User: I have two sequences to work from.
The target, an archaeal HTH hxlR-type domain-containing protein: MVVAGNQVGANYLSKLTPVDQDITKEQSEECHLLHSAWNDLTKVWTLPVIHALSLKQPARFNELKRRIQNISATSLAERLNELDQRKVVERKVYPETPPRVEYALTKKGMELSEILGSLAEWVMKWDKTSNGTARANDEKVRAAVRSK
The starting binder, a nanobody: QVQLQESGGGLVAAGGSLRLSCAASGNTFKYLSMGWYRQAPGKERELVASIGASGSTNYADSVKGRFTISRDNAKNTVYLAMASLKPEDTAVYYCAAGPAFLGPRRARYPGAWDYWGQGTQVTVSS

Here is the predicted structure of the unmutated complex.
């Protein structure tokens, strides 16, 4: 079993000259960081949560749950906590009675949501047979936002 | 709810310049994409420019190099600086707001935008 990131860097460096190893070591550290981010971002529900926030923010927990078809409360809570730990999402607590808790994308999270939106544009450009599905899902989420 | 109010429209000679402003109510402006649309008499409403919450910009081909969209989150305001104006730019200009990012294809679809202003008239005379 290979631990992601660390094993990739180690294998690659062992086949290089000392000078190439110095340059590639910096590239290996960048690869480790990207692999770590990749693993986090590809967890189930992570991208849908980021997308749902981008549609209308700030948002309360139950608003987000409604926007994401079939997500459980436990899964949503876990993803929001992980995204908060990575500073992609921030949790805002307002001292009301009862306390009001809202979630929003940070500057980092908004930049990431833009990258994800560009990926969707690329998919729509190249995949003519699934354009209707992407639009239908987006309209479903926007309709849920409007009904609030 | 977000309310949008355009200002800065008017009559200007061809070759002239004008700057439109759109002020947004509330405290959610920094999370929104902002856009400028225009509608000339007898024509469909068309996207002129958009700016995402992260600052990324998109322009219609007909205005590239002449128009600049910008935003000031501290003032809850988006701007459209228009230069080298042509009679063809005559239209009612509308401010719109929507999700944090709308790509070039989505931004051209009026249904993608959640909030709209009342519009401001720009008339370019020869």
């Amino acid at each position: 079993m290979v631990v992601a990131g660390n094993q990739v860097g180690a294998n690659y460096l062992s086949k290089l000259t000392p000078v190439d190893q110095d340059i590639t070591k910096e590239q290996s550290e960048e690869c480790h960081l990207l692999h770590s981010a990749w693993n986090d971002l590809t967890k189930v529900w992570t991208l849908p949560v980021i997308h749902a926030l981008s549609l209308k923010q700030p948002a309360r927990f139950n608003e987000l749950k409604r926007r994401i078809q079939n997500i459980s409360a436990t899964s949503l809570a876990e993803r929001l906590n992980e995204l908060d730990q990575r500073k992609v999402v921030e949790r805002k607590v307002y001292p009301e009675t009862p306390p009001r808790v809202e979630y929003a994308l940070t500057k980092k999270g908004m930049e990431l949501s833009e990258i994800l939106g560009s990926l969707a544009e690329w998919v729509m450009k190249w995949d003519k047979t699934s354009n209707g599905t992407a639009r239908a899902n987006d309209e479903k989420v926007r309709a849920a936002v409007r009904s609030k | 709810q977000v309310q949008l109010q355009e200002s800065g429209g008017g009559l200007v000679a061809a070759g002239g310049s004008l700057r439109l402003s759109c002020a947004a109510s509330g405290n959610t402006f920094k999370y929104l994409s902002m856009g400028w649309y225009r509608q000339a008499p007898g024509k469909e409403r068309e996207l002129v420019a958009s700016i995402g919450a992260s600052g990324s910009t998109n322009y219609a081909d007909s205005v590239k190099g002449r128009f600049t969209i910008s935003r000031d989150n501290a003032k809850n305001t988006v701007y459209l600086a228009m230069a080298s104006l042509k009679p063809e730019d005559t239209a009612v200009y509308y401010c719109a707001a929507g999700p944090a990012f709308l790509g070039p294809r989505r931004a051209r679809y009026p249904g993608a935008w959640d909030y709209w202003g009342q519009g401001t008239q720009v008339t370019v005379s020869s």
What does the site look like, and how does the binder sit on it?

Reply: Residues are numbered sequentially along each chain, with no antibody scheme. The target's surface is mostly helical and mixes charge with grease. E111, E114, E121 and D138 are acidic; K125, R142, R146 and K148 are basic; L55, M110, A120, M124, V141 and V145 offer nonpolar contact. The binder leans mainly on CDR3. Its F101 lies against the target's E114 and G117, R105 and R106 reach E121, and D114 pairs with R142. From CDR1, Y31 covers Q57, P58 and A104, while in CDR2 S54 and S56 hydrogen-bond to E114. The complexes are models, and whether a substitution strengthens, weakens or keeps binding is also judged by computation, not by experiment.

User: Start with S56->Y in CDR2 together with W113->Q in CDR3. How does that mutant compare with the baseline?

Reply: It underperforms the baseline in silico, so the starting design stays. In the baseline, the binder's S56 hydrogen-bonds to the target's E114, and W113 only grazes R142. The mutant's predicted placement is too uncertain to read new contacts from, so the contacts cannot explain the result. Nor can the pair be split: either substitution, or both, could be responsible.

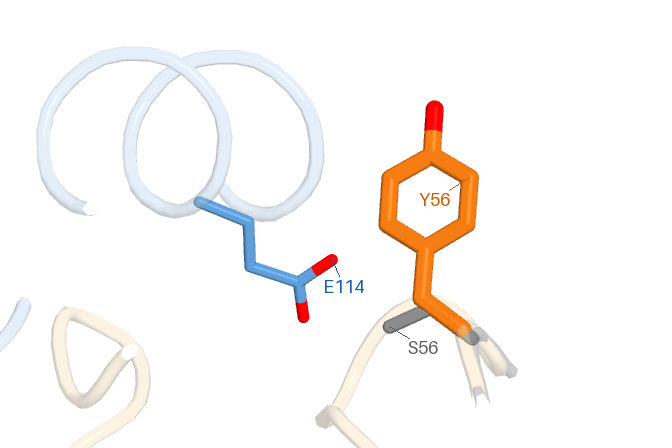
S56->Y near the target's E114, with the old side chain in gray, the new one in orange and target residues in blue. Each close-up shows one of several predicted models, with close polar atoms joined by dashes; some don't hold up in repeat predictions, and the text doesn't count them.

User: What about R106->N? That arginine sits in CDR3 among both acidic and basic target residues.

Reply: The modelled interface comes out about level, and the baseline is kept. R106 has a salt bridge with D138 and a backbone hydrogen bond to E121, but its positive charge also lies close to the target's R142. N106 gives up those bonds and makes only light contact with E121 and R135. One inference is that losing the salt bridge is offset by removing the repulsion from R142.

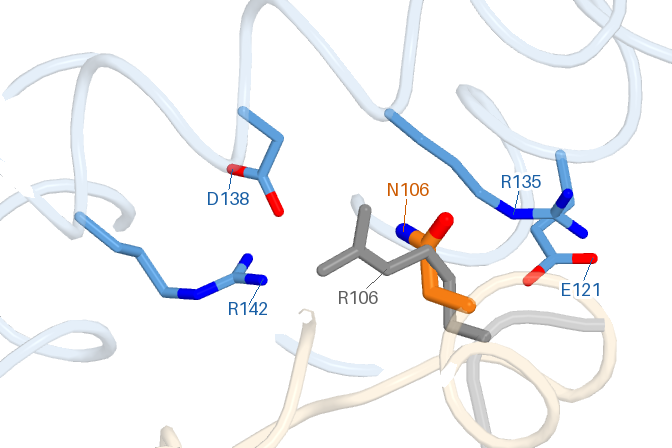
R106->N, shown with the target's E121, R135, D138 and R142.

User: Now R106->F, combined with G111->E further along CDR3?

Reply: This mutant outperforms the baseline in silico, and both substitutions carry forward. F106 swaps the D138 salt bridge for packing against G117, A120, E121, M124, V141 and V145, and keeps the backbone hydrogen bond to E121. At 111, a glycine that hardly meets R142 becomes a glutamate with salt bridges to R142 and R146. Both changes plausibly suit their surroundings, an aromatic ring on a largely nonpolar patch and a negative charge between arginines, but this mutant cannot say how much each contributes.

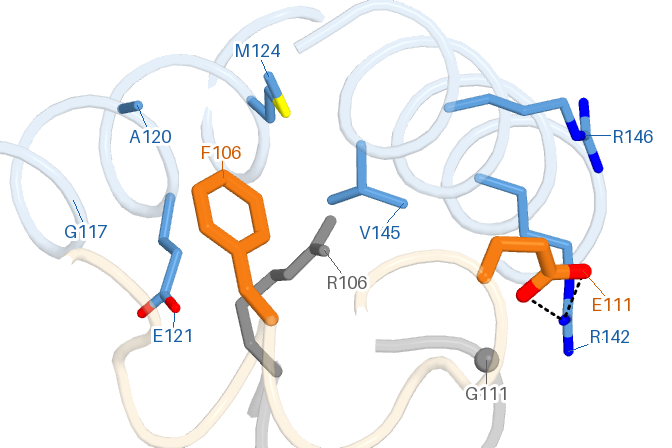
R106->F and G111->E, with the target's G117, A120, E121, M124, R142, V145 and R146.

User: Next door, R105->L. What does losing that charge do?

Reply: The modelled interface improves, and L105 joins the baseline. The contacts hardly explain why: arginine and leucine alike lie against the target's E121 and hold it with a backbone hydrogen bond. Elsewhere, the binder's Y31 gains contact with M110, while F106 loses G117. A tentative inference is that leucine, being uncharged, pays less than arginine for giving up water at the interface.

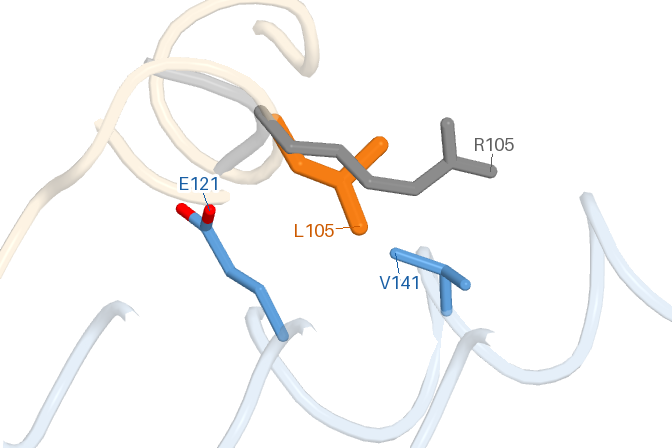
R105->L beside the target's E121 and V141.

User: G103 has no side chain to offer. What happens with G103->Y?

Reply: The modelled interface deteriorates sharply, and G103 stays. In the baseline, this CDR3 glycine makes a backbone hydrogen bond to the target's E121. Y103 loses that bond and rests on G117 instead, while contacts from the binder's Y31, P99 and A100 to M110, K148 and S54 of the target also disappear. The likely problem is size: a bulky ring where the backbone needs to come close.

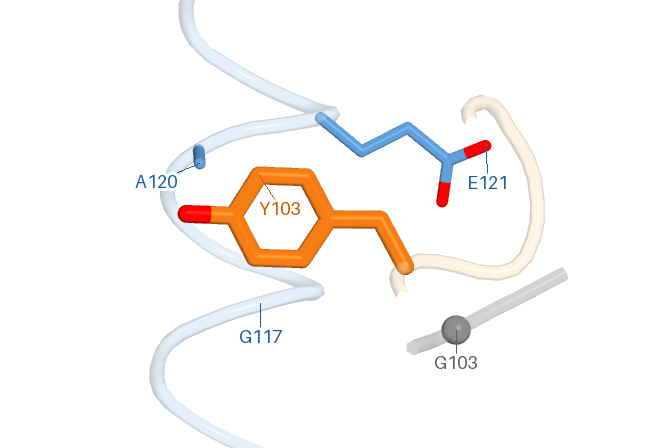
G103->Y, with the target's G117, A120 and E121.

User: And E111->Y, which trades the newer glutamate for an aromatic?

Reply: It underperforms by a wide margin in silico, so E111 remains. The baseline glutamate has salt bridges with the target's R142 and R146. Y111 finds other partners: its side chain hydrogen-bonds to the backbone of D138 and packs on D138, V141 and R142, and its own backbone bonds to R146. Since those gains do not rescue the mutant, the negative charge facing the arginines is probably what matters here.

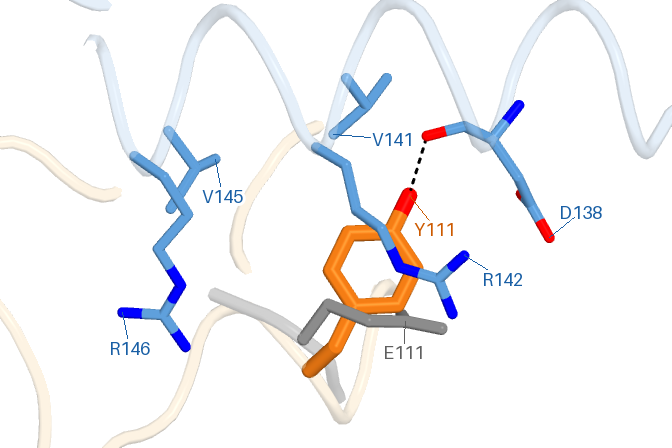
E111->Y among the target's D138, V141, R142, V145 and R146.

User: Try F106->Y with A112->T. Each is a modest change on paper.

Reply: The modelled interface is far worse, and neither is kept. Y106 retains much of the phenylalanine's packing and its backbone bond to E121, but loses M124. T112 still touches V145, yet the backbone hydrogen bond from position 112 to K148 is gone, as is E111's salt bridge with R146. An added hydroxyl may fit poorly near M124, but the two substitutions come together, so the blame cannot be assigned.

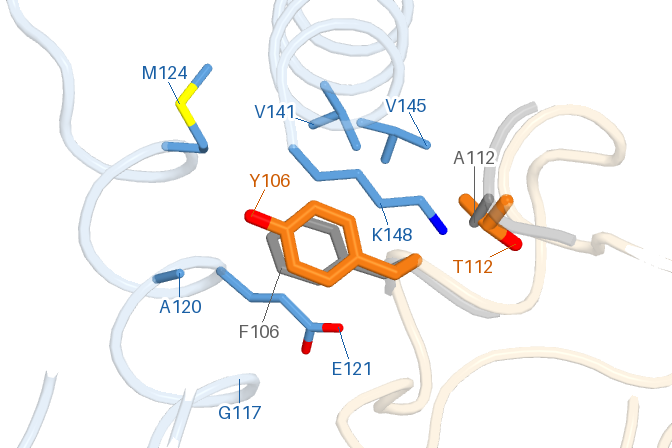
F106->Y and A112->T, with the target's G117, A120, E121, M124, V141, V145 and K148.

User: Back to 111, this time E111->P?

Reply: The mutant falls far below the baseline in silico, and E111 stays again. P111 still lies against the target's R142 but has no charge to pair with R142 or R146. Y109 picks up a hydrogen bond to the backbone of D138, which is evidently not enough. As with tyrosine at this position, the lost negative charge is the simplest explanation.

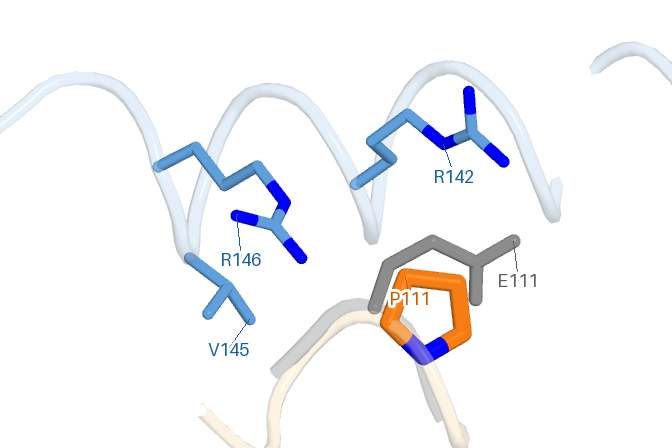
E111->P beside the target's R142, V145 and R146.

User: What if G103 becomes a long, positive residue, G103->R, with E121 nearby?

Reply: The modelled interface deteriorates, though less severely than with tyrosine there, and the baseline holds. R103 lies over the target's G117, A120 and E121, but no salt bridge with E121 appears, and the glycine's backbone hydrogen bond to E121 is lost. F101 regains contact with E114 and L105 reaches V141, without making up the deficit. Both larger residues tried at 103 lose the same backbone bond, which again points to size.

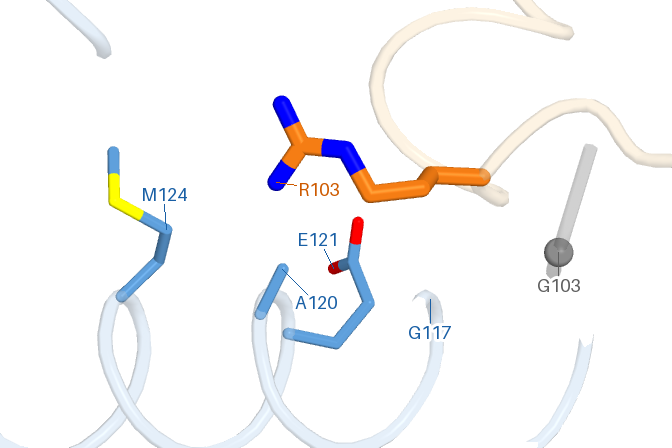
G103->R, with the target's G117, A120, E121 and M124.

User: Y109 hasn't been touched yet. How does Y109->R do?

Reply: It underperforms the baseline in silico, so Y109 is retained. The tyrosine hydrogen-bonds to D138 and packs on D138, V141 and R142 of the target. R109 leaves all of that for a salt bridge with E121, and E111 loses its own salt bridge with R146. The new charge pair probably does not repay the lost aromatic packing.

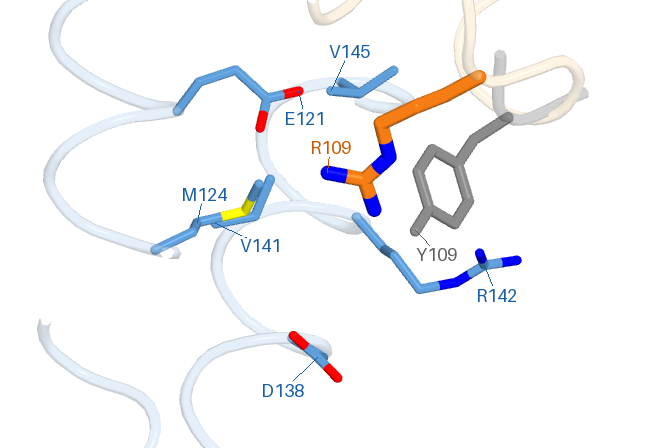
Y109->R, with the target's E121, M124, D138, V141, R142 and V145.

User: Then L105->G together with F106->R, two neighbours at once?

Reply: The modelled interface is far worse, and both are dropped. The binder shifts on the target. G105 keeps its backbone bond to E121 but has no side chain to lay against it, and R106 touches only M124, losing the rest of the phenylalanine's packing and its backbone bond. Loss of nonpolar bulk is a reasonable inference for the pair as a whole, not for either one alone.

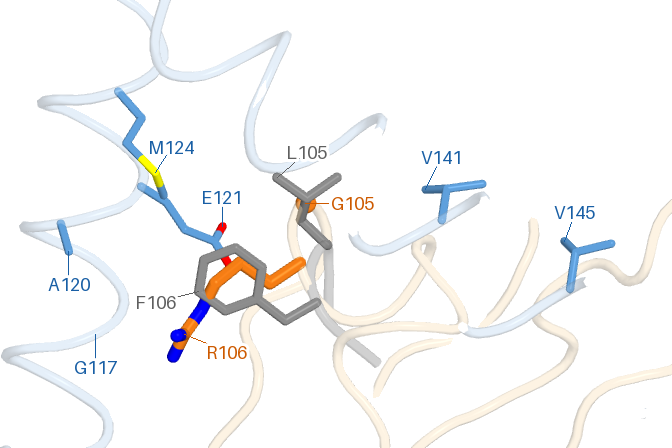
L105->G and F106->R, with the target's G117, A120, E121, M124, V141 and V145.

User: Does Y109->R behave differently when paired with G52->V in CDR2?

Reply: The pair underperforms by a wide margin in silico, and the baseline is unchanged. The pose shifts, and R109 now sits near the target's R135, like charge facing like, with no salt bridge to E121. V52 makes no more than the slight contact with E114 that G52 already had. Y109->R is unfavorable by itself, so it probably contributes here; what V52 adds is unclear.

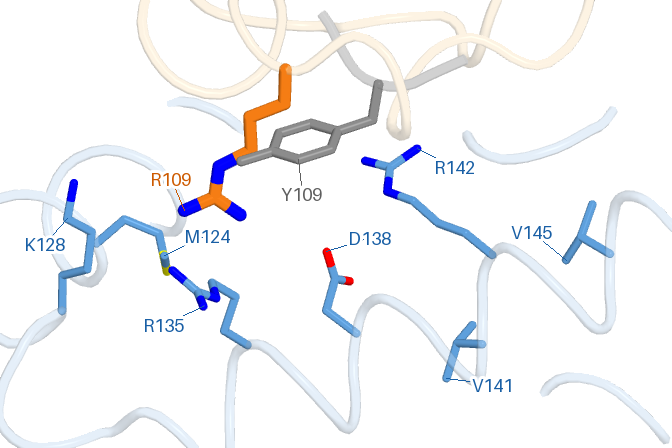
Y109->R from the paired mutant, with the target's M124, K128, R135, D138, V141, R142 and V145.

User: S56->A removes a hydroxyl from CDR2. What is that worth?

Reply: Very little, it seems: the mutant is roughly level with the baseline, and S56 is kept. The serine's hydrogen bond to the target's E114 goes, leaving A56 in only slight contact with that residue. The inference is that this bond contributes little to predicted binding.

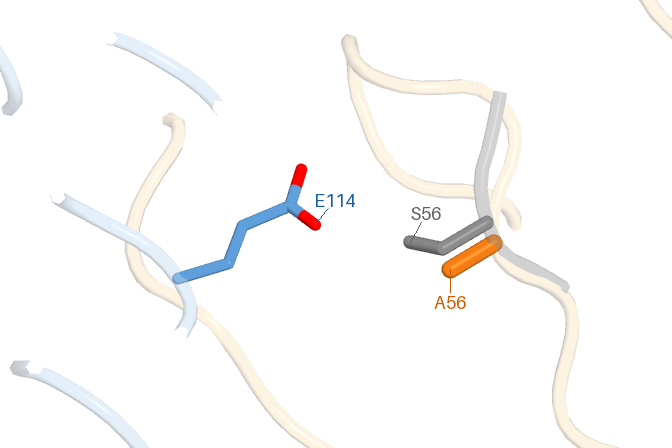
S56->A next to the target's E114.

User: And Y109->P?

Reply: The modelled interface deteriorates sharply, so Y109 stays. P109 has no lasting contact with the target, whereas the tyrosine holds D138, V141 and R142. The whole pose moves as well, and P99 trades L55 for R142. Proline has neither the aromatic ring nor the hydroxyl, a loss that plausibly explains much of the drop.

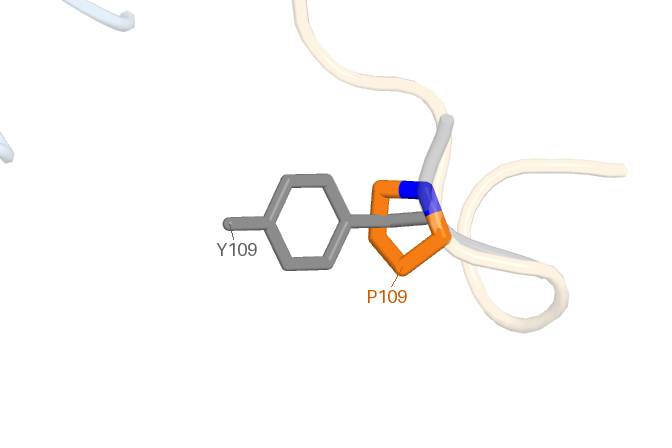
Y109->P, with the old binder laid onto the new pose and no target residue close enough to be drawn.

User: A100 sits early in CDR3, close to the target's own S54. What does A100->D do?

Reply: It outperforms the baseline in silico, and D100 is carried forward. The backbone pairing with the target's S54 survives, and the new side chain adds hydrogen bonds to Q57 and S113 and contact with M110. In exchange, the binder's S54 loses its hydrogen bonds to K107 and E114. A small, charged side chain among polar partners is the likely benefit.

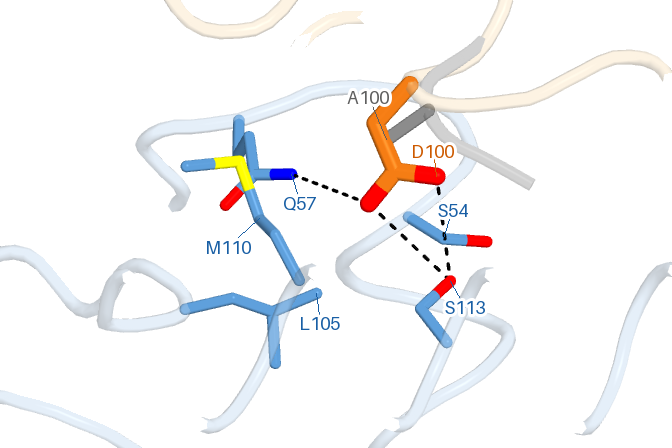
A100->D, with the target's S54, Q57, L105, M110 and S113.

User: With that in place, F106->L? It is still nonpolar.

Reply: The mutant falls far below the baseline in silico, so F106 remains. The phenylalanine packs on A120, E121, M124, V141 and V145 of the target, but the leucine mutant has no reliably predicted placement to compare. Being nonpolar is apparently not sufficient; the aromatic ring's size and shape may be what this patch needs.

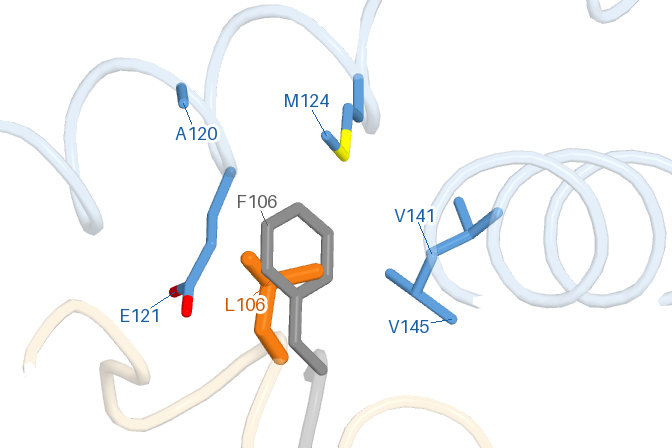
F106->L, with the target's A120, E121, M124, V141 and V145.

User: Finally F101->K, which puts a positive charge near E114?

Reply: The modelled interface is far worse, and F101 stays. The phenylalanine rests on the target's E114 and G117. For K101 the predicted placement is again unreliable, so no salt bridge with E114 can be claimed. Losing the aromatic surface probably costs more than a possible charge pair returns.

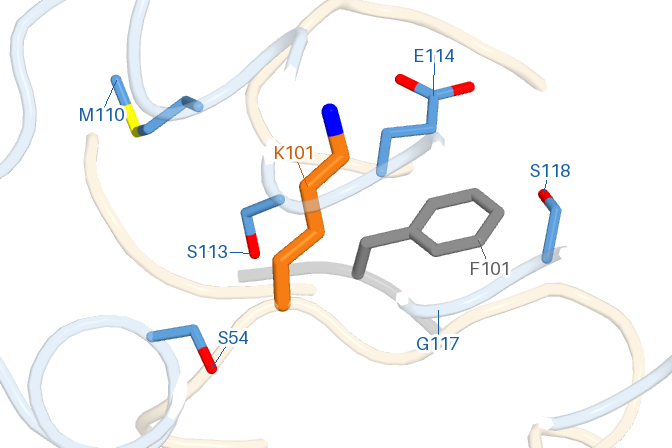
F101->K laid onto the earlier design's pose, with the target's S54, M110, S113, E114, G117 and S118.

User: So which design comes out best, and what does this target want from a binder?

Reply: The best is the baseline carrying A100->D, R105->L, R106->F and G111->E, which is predicted to be far better than the start.
Its sequence: QVQLQESGGGLVAAGGSLRLSCAASGNTFKYLSMGWYRQAPGKERELVASIGASGSTNYADSVKGRFTISRDNAKNTVYLAMASLKPEDTAVYYCAAGPDFLGPLFARYPEAWDYWGQGTQVTVSS

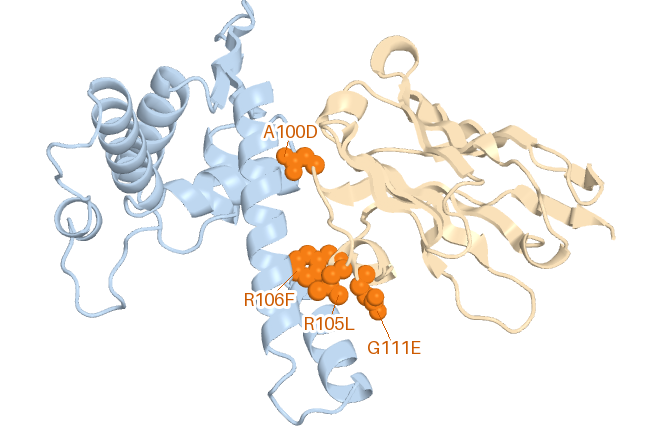
The whole final complex, target in pale blue and binder in pale orange, with the side chains that differ from the start as orange spheres.

The predictions favor a CDR3 that matches each part of the surface. Position 106 wants phenylalanine over A120, M124, V141 and V145; leucine fails there, and tyrosine and arginine fail in company with other changes. Position 109 wants tyrosine against D138, V141 and R142, not arginine or proline. Position 101 favors phenylalanine over lysine.

Charge pays where it has partners. Glutamate at 111 faces R142 and R146, and neither tyrosine nor proline replaces it. Aspartate at 100 suits Q57 and S113. At 105, leucine is preferred to arginine, though the contacts do not show clearly why.

Keep 103 as glycine, since larger residues lose its backbone bond to E121. Position 56 tolerates serine or alanine; tyrosine there is tested only alongside W113->Q, so its own effect is unknown. Above all, the predictions advise against giving up a well-packed aromatic for a single new charge pair. Whether any of these designs really binds remains untested.